# Designing a nanobody against a four-helix bundle

The target is a four-helix bundle protein from unclassified Acidobacteriota.

Target sequence: MGEEAELLKARSMKFALDVCALIKQLPYEEPGPTVRRQLAKSSTSVAFNYRAACRGRSHAEYTAKIGVVAEESDETLGWLECIEAAKLISQTKLADLLQEAKELCAIFSASYGTARRKEGGNSR

Starting nanobody, numbered sequentially along its chain: DVQLVESGGGLVQPGGSLRLSCAASGFTFSRGIMSWFRQAPGKEREFIGAIFVNDGRTYYADSEKGRFTISRDNSKNTLYLQMNSLRPEDTAVYYCAAFVPLPDSEKPFKIYWGQGTLVTVSS

Folding the sequences together gives this model.
Amino acid sequence: MGEEAELLKARSMKFALDVCALIKQLPYEEPGPTVRRQLAKSSTSVAFNYRAACRGRSHAEYTAKIGVVAEESDETLGWLECIEAAKLISQTKLADLLQEAKELCAIFSASYGTARRKEGGNSR
Amino acid sequence: DVQLVESGGGLVQPGGSLRLSCAASGFTFSRGIMSWFRQAPGKEREFIGAIFVNDGRTYYADSEKGRFTISRDNSKNTLYLQMNSLRPEDTAVYYCAAFVPLPDSEKPFKIYWGQGTLVTVSS
């Protein structure tokens, strides 16, 4: 848990920084500014909410915060898929980051599912 | 199959320097993370820092004060930890780790660990 958390904090922070660098390449005309703003927000939210989840003092607090991380990682993936579909940034420049978003989304979705099962075992 | 073998540990005087190596084999994932941890006697394993395989960018623990530098030789698939200005409190077993994404598996990642190499800092 502790070692895994340290590596995921590093990974999600780098991801947010890489997204922020990528979106500088978006066009000045719409939808460029809108996508830029949304991705800056969602990608940094992944990183900072994951740090907050790791500081949680209860399982319930961790579960709630990791749920936010999973949601924001899915939103980040969705905006990157929009960039790909609309061809706003070349595939060569986008490919590695799109793959990273898919992997982080899978990791955080699995983390949330595990946390829910441990908490949900008390419900019927 | 991923294997990590640390080397370079030993006895060093306070103020000295030491370079640790971690030879990695079976690690072909272009998007992984290699990292250094350490475990002092009676303490939990502590994160030192990480390097991203894809671009070589480094990330260090908040507590790290710049005495340690992580680097990687891509041609030899070898991770390094340069330790300077060593202190007795740096005495620990130092571990190399690889964080490998496994997107098609039930558990979507795996962390591989080396055996560790002992660094002792004393006069």

Every structure and binding effect described here is computed, and none is measured.

1. What does S to I at position 35 do in the nanobody's CDR1 loop? Computed binding goes down sharply. The serine only grazes target L7, and with isoleucine the nanobody has no reliable placement on the target. A larger, branched side chain may not fit here. The starting design remains the incumbent, the best so far.

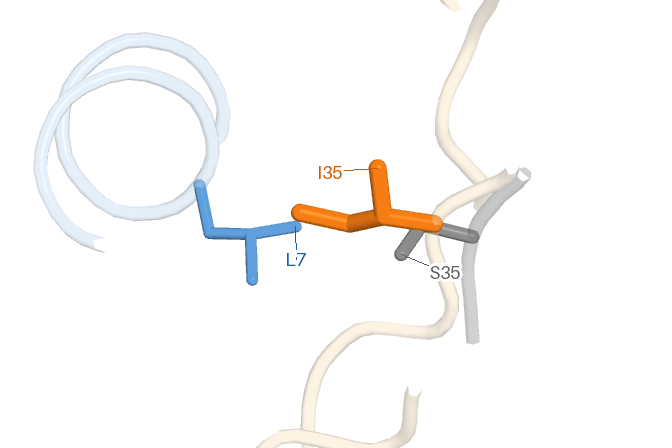
S to I at position 35, overlaid on the earlier pose near target L7, with the old side chain gray, the new one orange and the target blue. Each close-up shows one of several predicted models, with close polar atoms joined by dashes; the description keeps to bonds found in a majority of the models.

2. How does P to I at position 101, in CDR3, fare? It is predicted to be tolerated, with no clear gain. Proline rests against target E103, and isoleucine reaches target R11 as well. Binder F99 loses its own contact with R11, however, so the two changes may cancel. The incumbent keeps its proline.

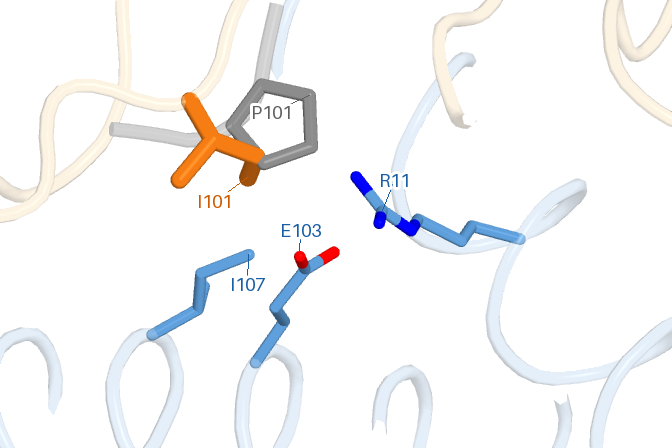
P to I at position 101, beside target R11, E103 and I107.

3. What about F to E at position 52, in CDR2? This is predicted to be very damaging. The phenylalanine ring lies against target A10, R11 and K14, while the glutamate variant yields no trustworthy binding pose. Arginine and lysine have long hydrocarbon stems beneath their charged tips, and covering those stems probably matters more here than offering an opposite charge. F52 stays.

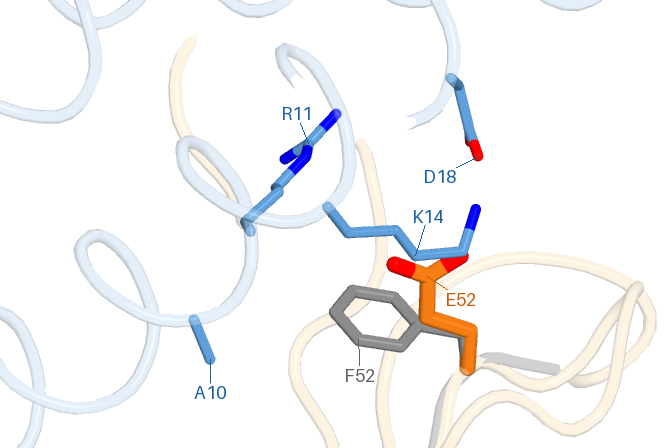
F to E at position 52, overlaid on the earlier pose with target A10, R11, K14 and D18.

4. What follows from I to M at position 33, in CDR1? The modelled interaction gets stronger. Isoleucine contacts target R11, whereas methionine spans both L7 and R11, and binder R45 gains a salt bridge to target E3. The longer, unbranched side chain seems better able to reach the hydrophobic leucine. This design becomes the incumbent.

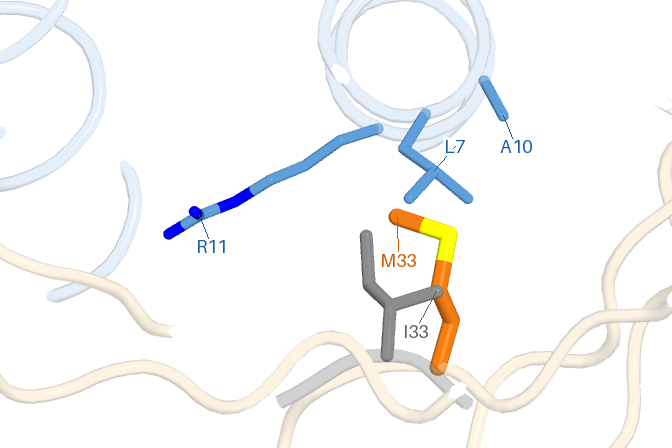
I to M at position 33, among target L7, A10 and R11.

5. How does the complex respond to P to Q at position 108, in CDR3? The substitution is predicted to destabilize it severely. Proline sits against target I107, and with glutamine no dependable bound arrangement emerges. A flexible, polar residue may both suit that nonpolar spot poorly and loosen the loop. The proline is retained.

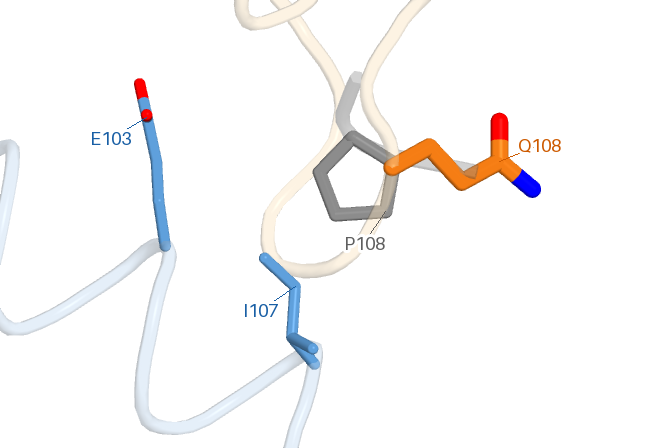
P to Q at position 108, overlaid on the earlier pose near target E103 and I107.

6. What happens with F to V at position 52, R to K at position 57 and Y to V at position 59 together? Computed binding falls steeply. In the incumbent's CDR2, F52 covers target A10, R11 and K14, R57 forms a salt bridge with target D18, and Y59 meets target A10 and M13. The variant cannot be placed with confidence. Losing two aromatic rings is a plausible cause, but this step cannot separate the substitutions, and all are dropped.

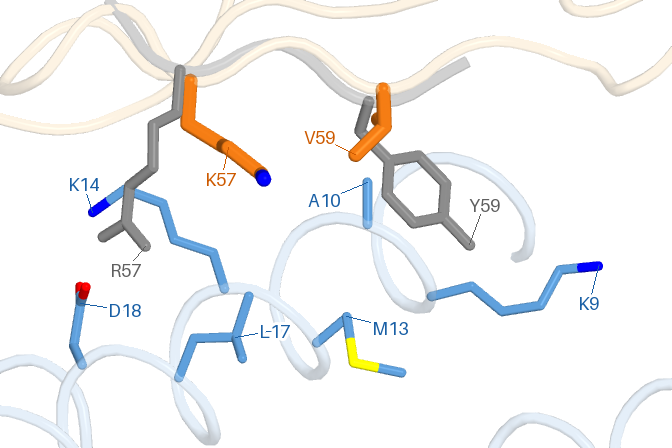
Y to V at position 59 and R to K at position 57, overlaid on the earlier pose near target A10, M13, K14 and D18.

7. What is the joint effect of G to A at position 32, M to V at position 33 and F to L at position 99? They are expected to hurt badly. Binder residue 32 makes no lasting contact in either form. V33 only brushes target L7 and R11, and L99 in CDR3 keeps target L7 and L8 but loses R11. Binder R31 also loses its salt bridge to target E100. The smaller side chains at 33 and 99 may leave the interface underfilled, though no single substitution can be blamed. The incumbent stands.

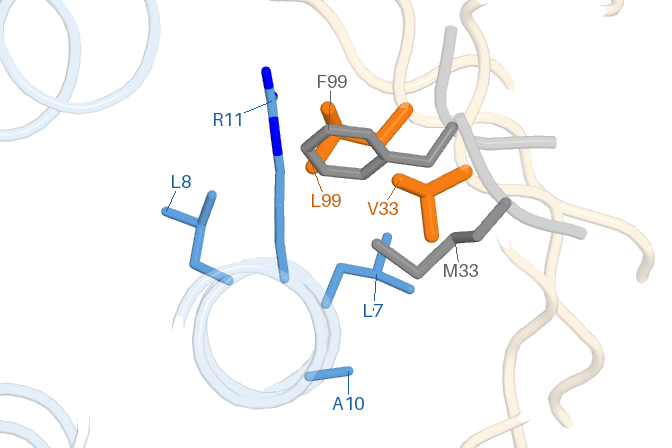
F to L at position 99 and M to V at position 33, with target L7, L8, A10 and R11.

8. What does P to I at position 101 do now that the binder carries M33? Computed binding goes up. In this background proline only skims target R11 and E103, while isoleucine settles against both. Binder F99 gains contact with target I107, and binder E106 forms a salt bridge with target R117, although binder R45 loses its bridge to target E3. The contrast with step 2 suggests that the value of isoleucine depends on its surroundings. I101 joins M33 in the incumbent.

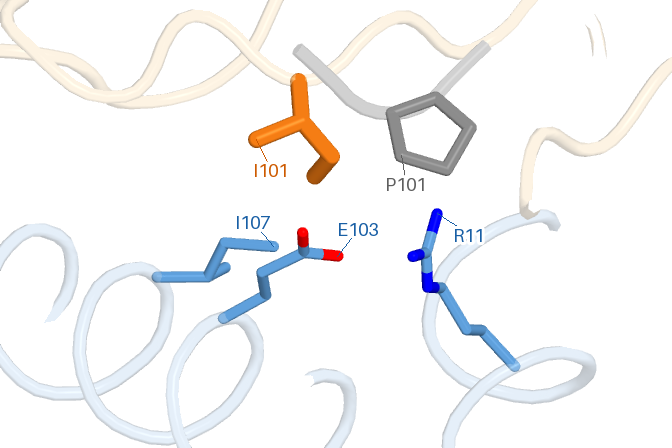
P to I at position 101, shown with target R11, E103 and I107.

9. Where does F to D at position 52 lead? The modelled interaction gets much weaker. Phenylalanine lies along target R11 and K14, whereas aspartate forms a salt bridge with K14 but leaves R11. Binder M33 also shifts from target L7 to A10. As in step 3, a negative charge appears to be a poor replacement for the ring's broad surface, and F52 remains.

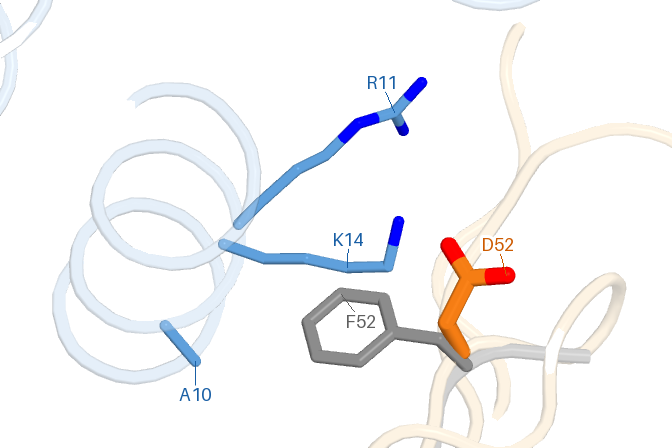
F to D at position 52, facing target A10, R11 and K14.

10. What comes of F to Y at position 109, in CDR3? Computed binding is essentially unchanged. Both rings contact target E4 and I107, and the tyrosine adds a hydrogen bond to E4. Losses elsewhere may offset it, including the salt bridge between binder D62 and target R51. The substitution is not adopted.

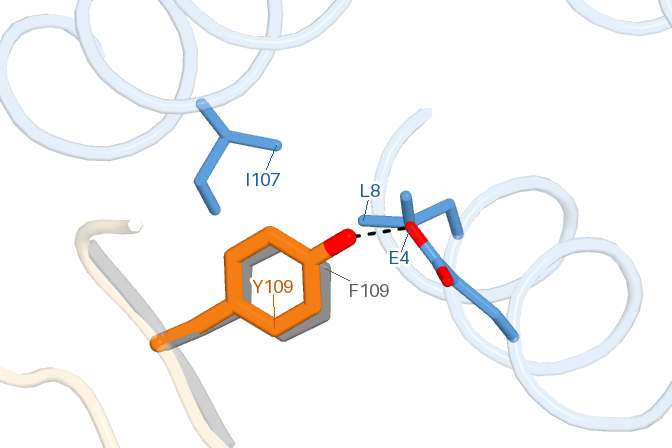
F to Y at position 109, near target E4, L8 and I107.

11. How does I to K at position 101 turn out? It is predicted to destabilize the complex greatly. Lysine forms a salt bridge with target E103 but gives up isoleucine's contact with target R11, and binder R31 loses its own bridge to E103. The new charge may simply compete for an occupied partner while sacrificing nonpolar packing. The incumbent keeps I101.

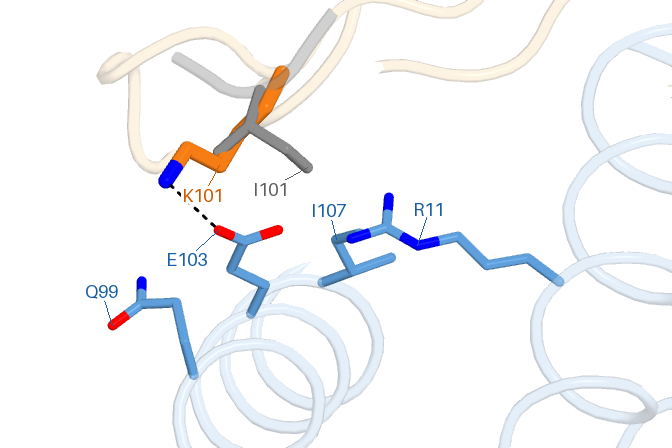
I to K at position 101, with target R11, Q99, E103 and I107.

12. What if S to F at position 35, D to Q at position 55 and P to M at position 108 are combined? The set is predicted to be highly damaging. In the incumbent, S35 lightly touches target L7, D55 forms a salt bridge with target K14, and P108 nestles against target A106, I107 and A110. The variant has no reliable pose, so its contacts cannot identify the cause. Added bulk, a lost charge and a looser loop could each contribute. None of these substitutions is kept.

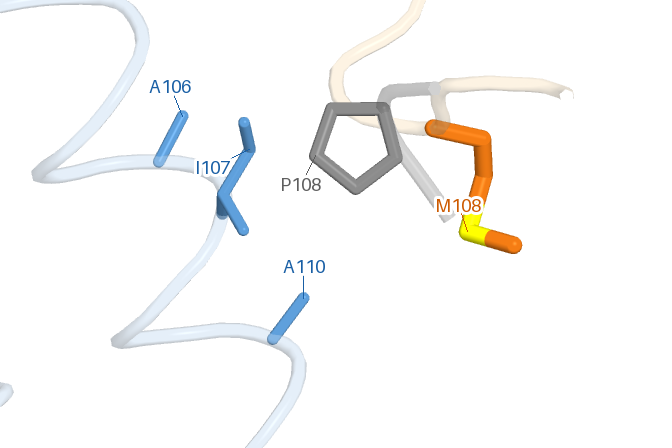
P to M at position 108, overlaid on the earlier pose with target A106, I107 and A110.

13. What do N to S at position 54, R to E at position 57 and F to Y at position 109 do together? The modelled interaction stays about as strong. Binder residue 54 loses a faint contact with target K14. E57 still lies against K14, but places a like charge near target D18, where arginine makes a salt bridge. Y109 again hydrogen bonds to target E4, and binder R31 gains a hydrogen bond to the backbone of target D96, which may compensate. The incumbent is unchanged.

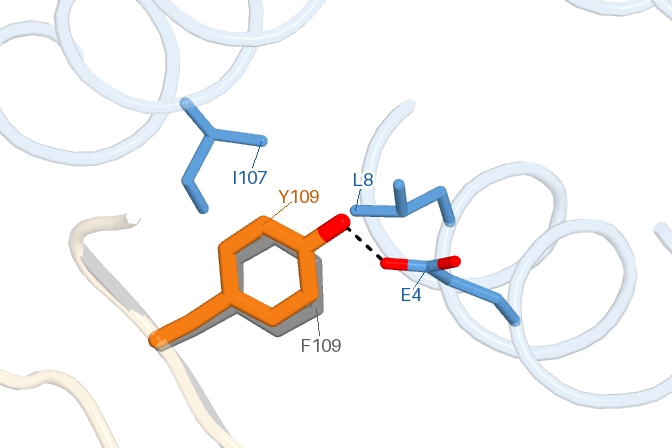
F to Y at position 109, alongside target E4, L8 and I107.

14. What does N to R at position 54, in CDR2, do alone? It is expected neither to help nor to hurt. Asparagine just reaches target K14, while arginine lies against target D96 and forms a salt bridge with it. That pairing may only repay the cost of taking charged groups out of water. The incumbent keeps N54.

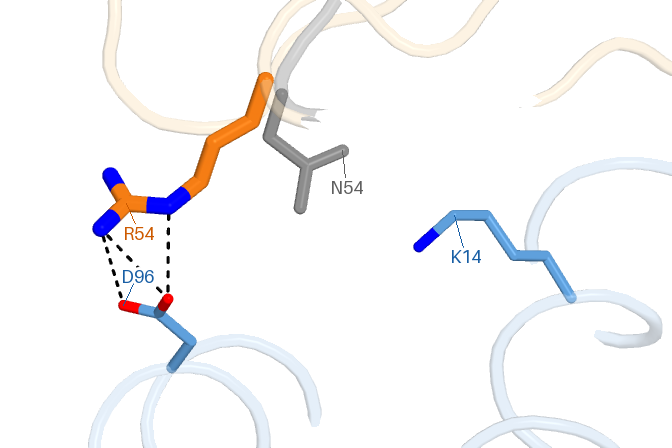
N to R at position 54, with target K14 and D96.

15. How do V to P at position 53, N to R at position 54 and F to Y at position 109 fare as a set? They are predicted to be advantageous. In CDR2, V53 has no stable contact, while P53 grazes target R11 and E100. R54 trades asparagine's light touch on target K14 for salt bridges to target E100 and E103, despite the nearby positive R11, and binder R31 loses its bridge to E100. Y109 adds its hydrogen bond to target E4. Since R54 and Y109 each change little alone, proline may help aim the arginine, but it is never tested separately. All three substitutions are carried forward.

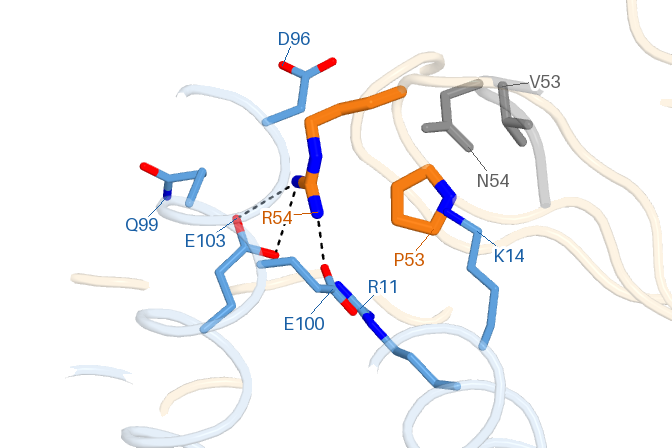
N to R at position 54 and V to P at position 53, near target R11, D96, E100 and E103.

The best design overall comes from step 15. It carries M33, P53, R54, I101 and Y109, and its computed binding is far stronger than that of the starting nanobody, with a confidently predicted interface.

Final sequence: DVQLVESGGGLVQPGGSLRLSCAASGFTFSRGMMSWFRQAPGKEREFIGAIFPRDGRTYYADSEKGRFTISRDNSKNTLYLQMNSLRPEDTAVYYCAAFVILPDSEKPYKIYWGQGTLVTVSS

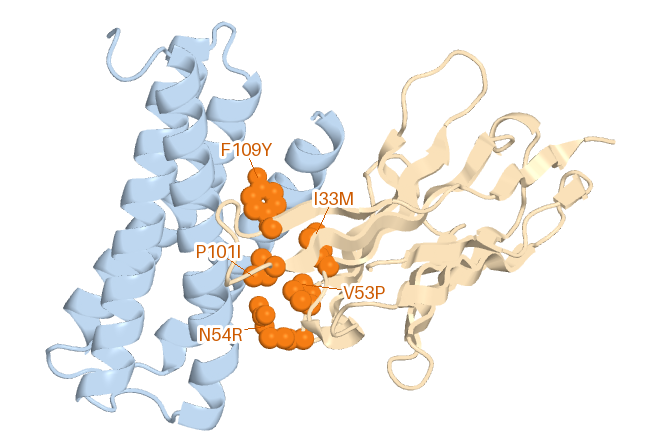
The final complex, with the target pale blue, the binder pale orange and the side chains that differ from the start as orange spheres.

The predictions favor a binder that covers the target's helical surface around L7, A10, R11 and I107 with large nonpolar side chains. On the binder, that means methionine at 33, an aromatic ring at 52 and, with M33 present, isoleucine at 101. Binder F99 and P108 extend this packing, and position 109 accepts either phenylalanine or tyrosine. Framework residues F37, R45, F47 and W113, together with I111 in CDR3, cover the target's stretch from E3 to L7.

Around that patch, the favored design pairs binder R54 with target E100 and E103, binder D55 with target K14, and binder R57 with target D18, although the last pair appears dispensable. R54 is part of a predicted gain only alongside P53 and Y109.

The predictions argue against trading packing for charge, as with an acidic residue at binder position 52 or lysine at 101, even when a salt bridge forms. They also disfavor bulk at 35, replacing the proline at 108, and combinations that shrink several of the main packing side chains at once.